An antibody Fv against a rhodanese-like domain

The surface covered by this antibody was a largely helical face of a rhodanese-like domain-containing protein from Clostridiaceae. Hydrophobic side chains lay at one side, polar and acidic ones ran along a helix, and a basic loop and the amino terminus bordered the site.

The target sequence: MYKDIDITESIKLIDENKDLIILDVRTEEEYKEDGYIKNAKLIPLGRLLFSIDELDGYEDSPILVYCRRGSRSMQACEILEDNGFTELYNMMGGFSKLVNEGPKELWNK

The starting antibody: VH: EVQLQQSGAELVKPGASVKLSCTASGFPFTLLYIHWVKQRPEKGLEWIGRIYVKKGKLKYDPKFQDKATITADTSSNTAYLQLSSLTSEDTAVYYCAGAYASGLDYWGQGTTLTVSS VL: DIQMTQSPASLSASVGETVTITCRASGNIGDNLAWYQQKQGKSPQLLVYNADDLADGVPSRFSGSGSGTQYSLKINSLQPEDFGSYYCQHDYRGLWTFGGGTKLEIK

All structures and binding effects described here were computed from modelled interfaces, and none was measured. Antibody residues carry H: or L: for the heavy or light chain, and unprefixed residues belong to the target. Numbering is sequential along each chain. Each variant was built on, and compared with, the best design so far, called the reference.

At the start, the heavy chain covered Leu45, Leu49, Phe50 and the helix from Gln75 to Asn83, while the light chain reached Met1, Tyr2, Arg69, Ser71 and Gln75.

With L:D52Q and L:R93K, predicted binding held about steady. Glutamine gave up the salt bridge from L:Asp52 to Arg69. Lysine lost the arginine's contact with Met1 but stayed against Tyr2 and paired with Asp4. One ion pair may have offset the other, and the starting design remained the reference.

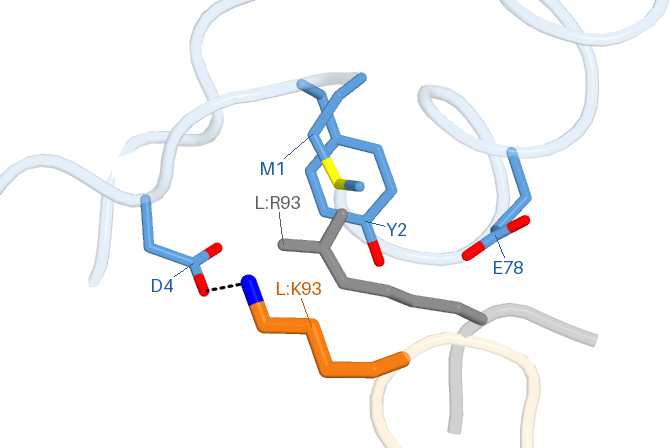
L:R93K near Met1, Tyr2, Asp4 and Glu78, with the old side chain gray, the new one orange and target residues blue. Here and below, any dashes link polar atoms that lie close in one sampled model; a bond that most other predictions lack is treated as absent in the text.

After L:N32F and L:W96Y, modelled binding moved sharply downward. L:Asn32 had lightly brushed Ser71, Met74 and Gln75, and L:Trp96 had made no lasting target contact. The variant could not be placed reliably on the target, so crowding by the phenyl ring was only a conjecture.

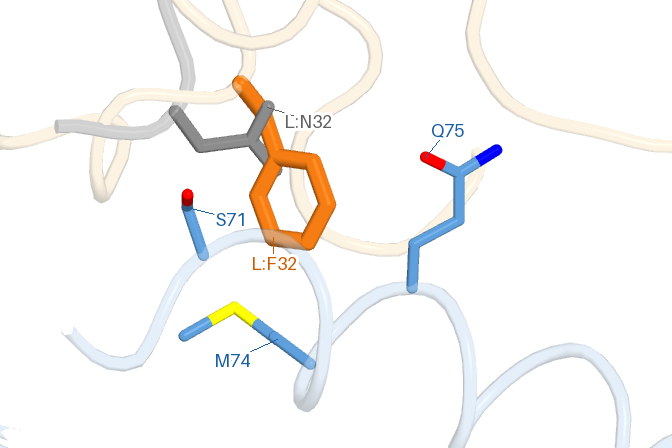
L:N32F beside Ser71, Met74 and Gln75.

Taking on L:G30R and L:G94R was predicted to enhance engagement. Both glycines had only grazed the target. L:Arg30, in the first light-chain loop, formed a salt bridge with Asp4 and lay against Met74. L:Arg94, in the third, paired with Glu81 and Asp82 and hydrogen-bonded to the Glu78 backbone. Long cationic side chains plausibly suited these acidic patches, and both were carried into the new reference.

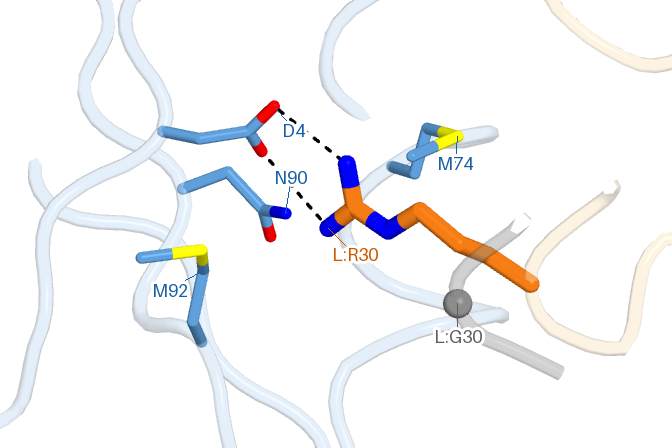
L:G30R among Asp4, Met74, Asn90 and Met92.

Carrying L:N32K and L:R93Y, the modelled complex appeared about as stable as the reference. Lysine kept the asparagine's hydrogen bond to Gln75 and added contact with Met74. Tyrosine abandoned the salt bridge that L:Arg93 now made with Asp4, and H:Ser102 and L:Asn50 lost hydrogen bonds to Gln75. Gains and losses apparently balanced, and neither mutation was kept.

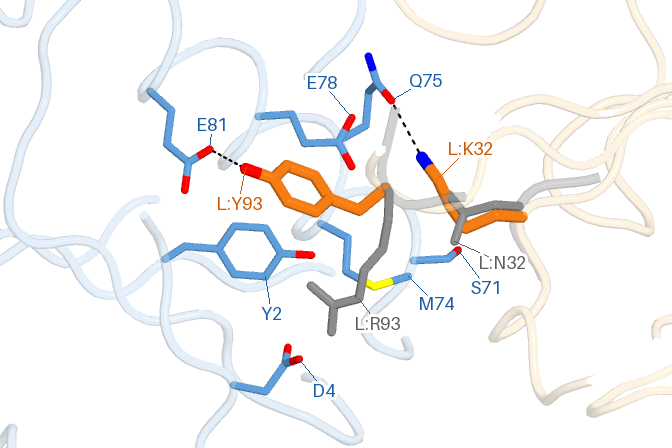
L:N32K and L:R93Y with Asp4, Met74, Gln75 and neighboring residues.

For H:K55R, L:D31Y, L:R94G and L:W96T together, predicted affinity improved. In the second heavy-chain loop, arginine preserved the lysine's contact with Asn83 and added a hydrogen bond to its backbone. L:Tyr31 rested against Arg69, whereas the aspartate had lately only skimmed Ser71, and the L:Asn50 backbone gained a bond to Arg69. An aromatic ring can lie favorably along an arginine, which may have helped.

The return to L:Gly94 removed the salt bridges to Glu81 and Asp82, leaving a backbone bond to Glu78, so those ion pairs were evidently dispensable in this combination. L:Thr96, like the tryptophan, had no persistent target contact. All four mutations entered the reference, their separate contributions unresolved.

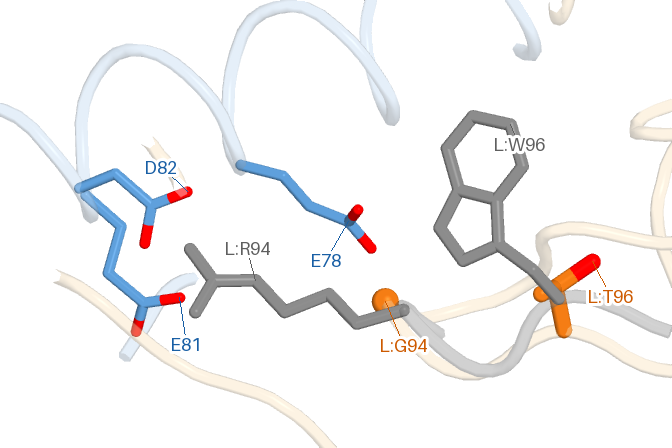
L:R94G and L:W96T near Glu78, Glu81 and Asp82.

With H:F27R, H:R50G, H:R55F and L:Y92Q, predicted binding deteriorated greatly. H:Arg27 still met Phe50, but put a charge where two aromatic rings had touched. H:Gly50 lost the salt bridge to Asp82, and H:Phe55 lay against Asp82 and Asn83 without bonding to the Asn83 backbone. L:Gln92 exchanged contact with Met74 for a hydrogen bond to Glu78. The cost could not be assigned to any one mutation.

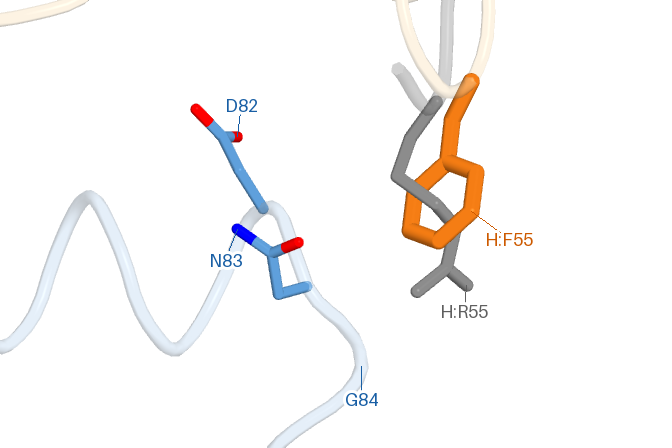
H:R55F beside Asp82, Asn83 and Gly84.

After H:K54D, H:S102W, L:Y31T and L:Y92V, computed binding fell steeply. The original residues had, respectively, brushed Ile52 and Asn83, hydrogen-bonded to Gln75, leaned on Arg69 and touched Met74. No dependable binding geometry emerged for the variant. Tryptophan may have been too large for the serine's place in the third heavy-chain loop, but that remained untested.

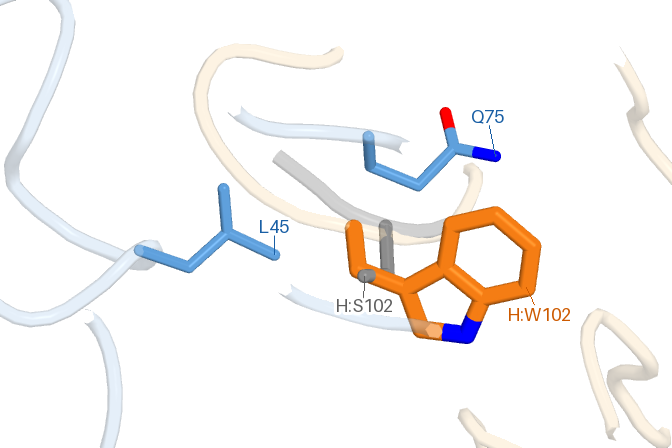
H:S102W near Leu45 and Gln75.

Introducing L:D91S and L:Y92I was expected to strengthen engagement. L:Asp91 had sat at the fringe of Gln75 and Glu78, and serine made no sustained contact. Isoleucine only grazed Met74 and Glu78, where tyrosine had rested on Met74. The gains lay elsewhere, as L:Asn32 and L:Asn50 both formed hydrogen bonds to Ser71, although L:Gly94 lost its bond to Glu78. Removing a negative charge near Glu78, or trimming bulk, may have let the light chain settle. This variant became the reference.

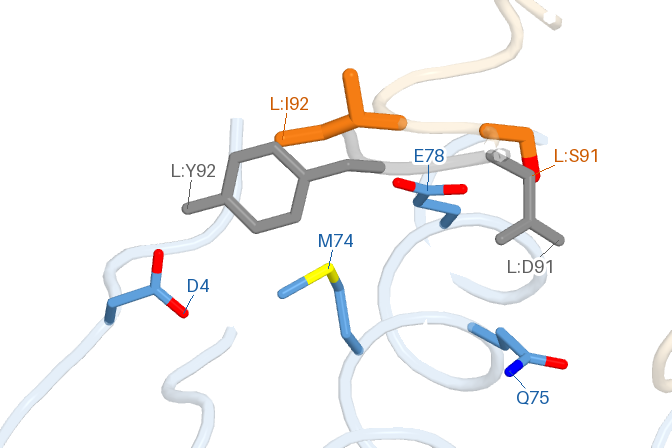
L:Y92I and L:D91S with Asp4, Met74, Gln75 and Glu78.

Carrying H:L31Y, H:R55K, H:L58T and L:Y31D, the modelled complex appeared less stable. H:Tyr31 kept the leucine's contact with Phe50 but not Leu49, and H:Lys55 lacked the bond to the Asn83 backbone. Heavy-chain position 58 stayed clear of the target. L:Asp31 left Arg69, and L:Asn50 lost its bonds to Arg69 and Ser71. These scattered losses probably added up, and the reference stood.

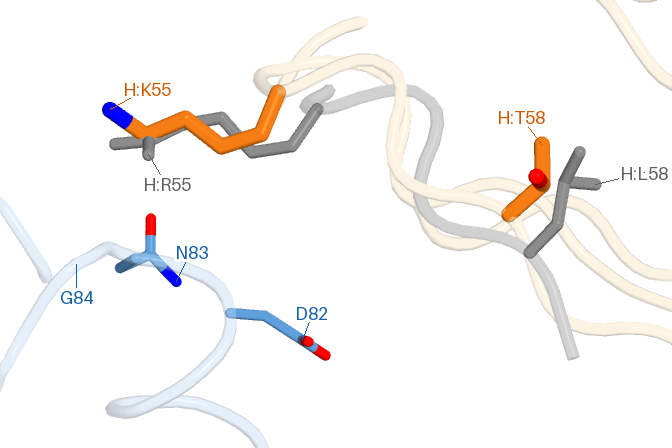
H:R55K and H:L58T near Asp82, Asn83 and Gly84.

For L:R30N and L:Y31D, predicted affinity diminished. Asparagine surrendered the salt bridge to Asp4 and merely skimmed Ser71. This time L:Asp31 did pair with Arg69, but the tyrosine's contact and the L:Asn50 backbone bond to Arg69 disappeared. The new ion pair, perhaps weakened by exposure to water, did not seem to repay those losses.

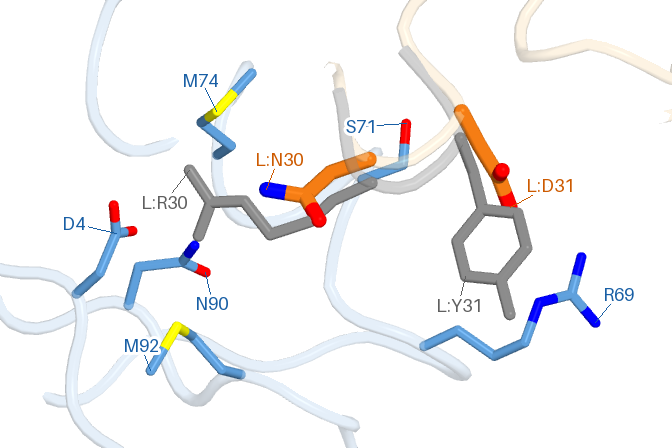
L:R30N and L:Y31D with Asp4, Arg69, Ser71 and nearby residues.

With H:S102G and L:Y31A, computed binding weakened. Glycine lacked the serine hydroxyl and lost the hydrogen bond to Gln75. L:Ala31 bonded to Ser71 through its backbone but no longer lay against Arg69, and L:Asn50 again let go of that arginine. Either truncation could have accounted for the decline.

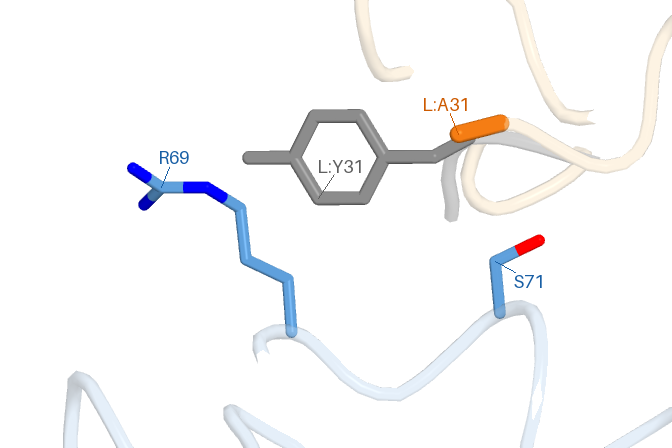
L:Y31A beside Arg69 and Ser71.

After H:Y100H and L:Y31R, modelled binding dropped far below the reference. Histidine still touched Phe50, though with a smaller, more polar ring. L:Arg31 brought a positive charge close to Arg69, in place of the aromatic contact. L:Asn50 lost its bond to Arg69, and both it and L:Asn32 released Ser71. Repulsion was a plausible cause, but the histidine could have shared responsibility.

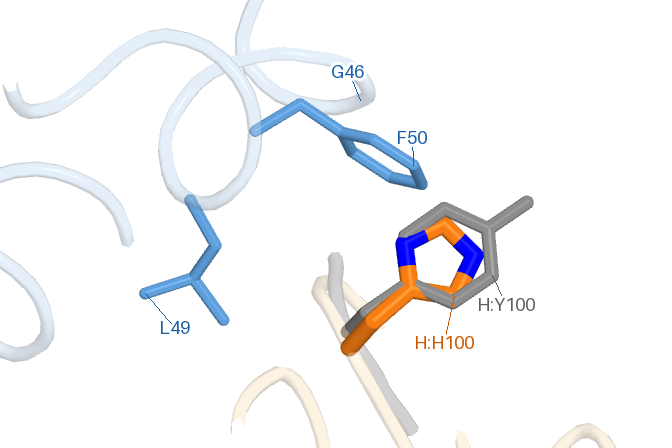
H:Y100H near Gly46, Leu49 and Phe50.

Adopting H:R55P and H:S102N was predicted to impair engagement. Proline, which cannot donate a hydrogen bond, lost hold of Asn83 and only brushed Asp82. Asparagine, although polar, did not reproduce the serine's bond to Gln75, suggesting that length and geometry mattered there. No other contact was gained in compensation.

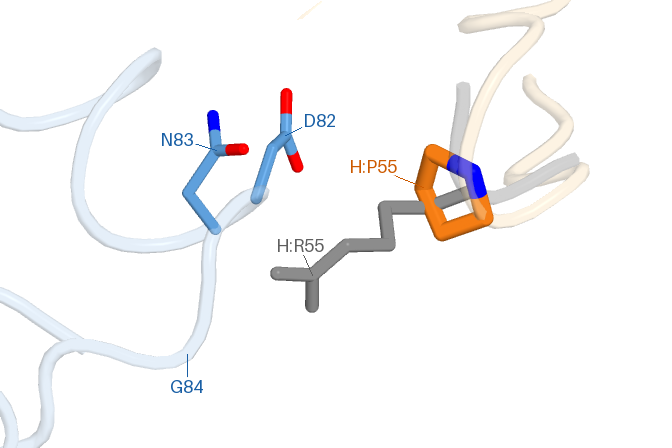
H:R55P beside Asp82, Asn83 and Gly84.

Carrying H:Y100D and L:R93P, the modelled complex appeared much less stable. Aspartate lost the tyrosine's contact with Phe50 and left a charge at the edge of Leu49 and Ile79, a poor chemical match. Proline kept contact with Tyr2 but lost Met1 and the backbone bond to Glu78, perhaps for want of an amide hydrogen. New contacts from H:Pro28 to Phe50 and H:Arg50 to Glu78 were apparently insufficient.

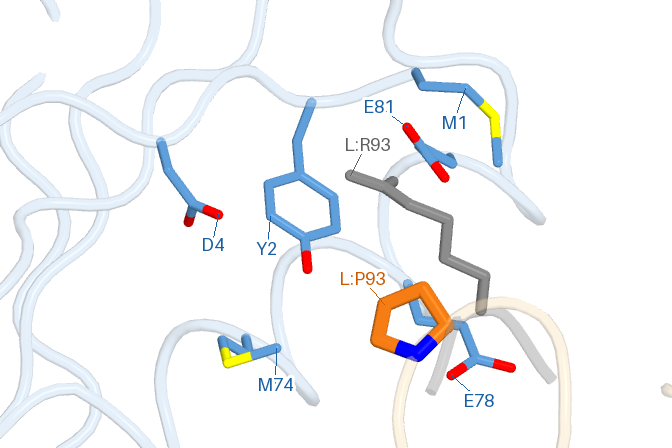
L:R93P with Met1, Tyr2, Glu78 and surrounding residues.

For H:R50N and L:R30V, predicted affinity was roughly retained. The salt bridges from H:Arg50 to Asp82 and L:Arg30 to Asp4 both vanished, as did the asparagine bonds to Ser71. However, H:Lys59 took over the pairing with Asp82, and L:Val30 nestled against Gly70, Met74 and Met92. A neighboring cation and a hydrophobic fit thus seemed able to stand in for the arginines. The reference was unchanged.

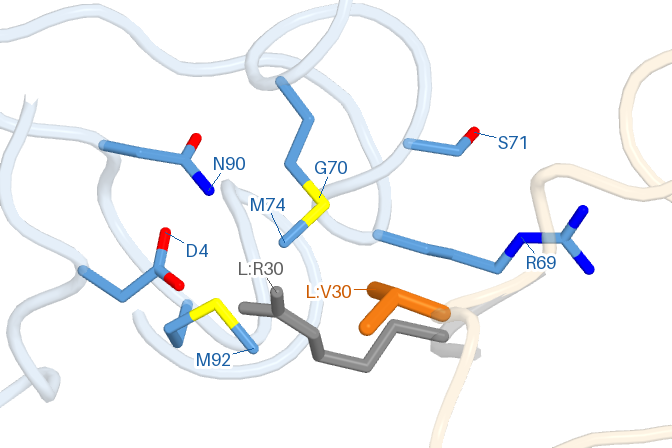
L:R30V among Asp4, Gly70, Met74, Met92 and their neighbors.

With H:I34V, H:G103A, L:R30G and L:Y31E, predicted binding declined. Neither heavy-chain position engaged the target before or after. L:Gly30 traded the Asp4 salt bridge for a backbone bond to Ser71. L:Glu31 paired with Arg69, but the L:Asn50 bond to Arg69 and both asparagine bonds to Ser71 were lost. As with aspartate, charge complementarity at this position did not rescue the variant.

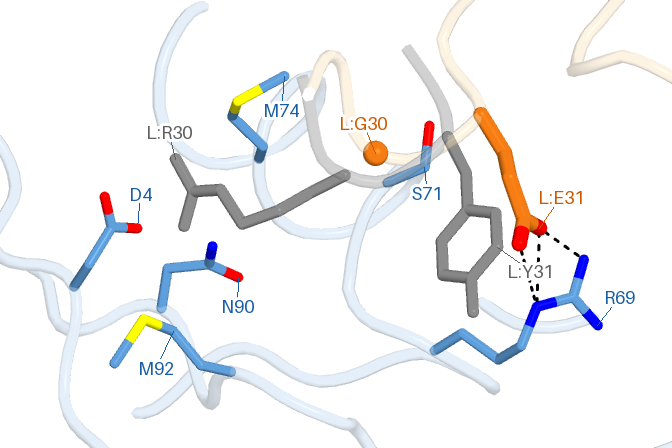
L:R30G and L:Y31E with Asp4, Arg69, Ser71 and adjacent residues.

After H:L31Y and H:Y52F, computed binding fell markedly. H:Tyr31 this time touched both Leu49 and Phe50, as leucine had. H:Phe52 preserved the contacts with Leu49, Asp82 and Asn83 but, lacking a hydroxyl, lost the hydrogen bond to Asn83. H:Lys54 picked up a bond to that residue, while the light-chain asparagines released Ser71. The missing hydroxyl or the added bulk may have shifted the Fv, though the contacts hardly explained so large a fall.

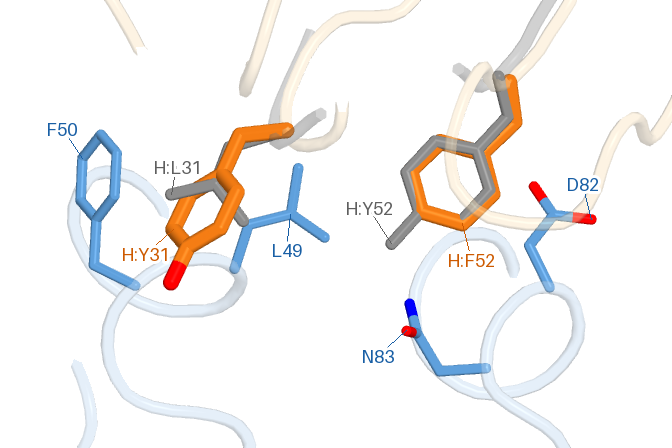
H:Y52F and H:L31Y with Leu49, Phe50, Asp82 and Asn83.

The best design overall was the reference established by L:D91S and L:Y92I, which also carried H:K55R, L:G30R, L:D31Y and L:W96T. Its interface was modelled with confidence, and it was predicted to bind far better than the starting antibody.

The final sequence: VH: EVQLQQSGAELVKPGASVKLSCTASGFPFTLLYIHWVKQRPEKGLEWIGRIYVKRGKLKYDPKFQDKATITADTSSNTAYLQLSSLTSEDTAVYYCAGAYASGLDYWGQGTTLTVSS VL: DIQMTQSPASLSASVGETVTITCRASGNIRYNLAWYQQKQGKSPQLLVYNADDLADGVPSRFSGSGSGTQYSLKINSLQPEDFGSYYCQHSIRGLTTFGGGTKLEIK

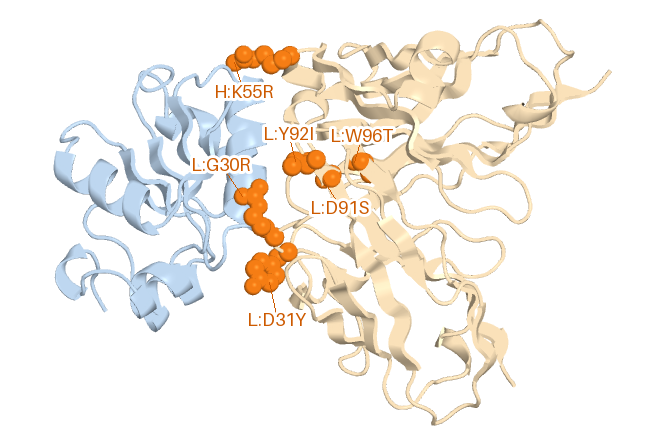
The final complex, with the target pale blue, the antibody pale orange and side chains that differ from the start as orange spheres.

Since mutations were always made in groups, the preferences of single positions remained inferences. On the heavy chain, the predictions favored nonpolar cover for Leu49 and Phe50, supplied by H:Phe27, H:Leu31 and H:Tyr100. They favored hydrogen-bond donors for Asp82 and Asn83, supplied by H:Tyr33, H:Tyr52 and H:Arg55, with a cation near Asp82 from H:Arg50 or H:Lys59. The small hydroxyl-bearing H:Ser102 suited Gln75.

On the light chain, they favored L:Tyr31 against Arg69, with L:Asn32 and L:Asn50 bonding to Ser71 and Gln75. Position 30 accepted either arginine reaching Asp4 or valine fitting against Met74 and Met92, and the uncharged pair L:Ser91 and L:Ile92 was preferred near Glu78.

The predictions disfavored variants that put charged or more polar residues against Phe50, a cation at light-chain position 31, bulky rings at L:Asn32 or H:Ser102, or proline in place of H:Arg55 or L:Arg93. They also disfavored those that traded L:Tyr31 for an acid, even when a salt bridge to Arg69 resulted.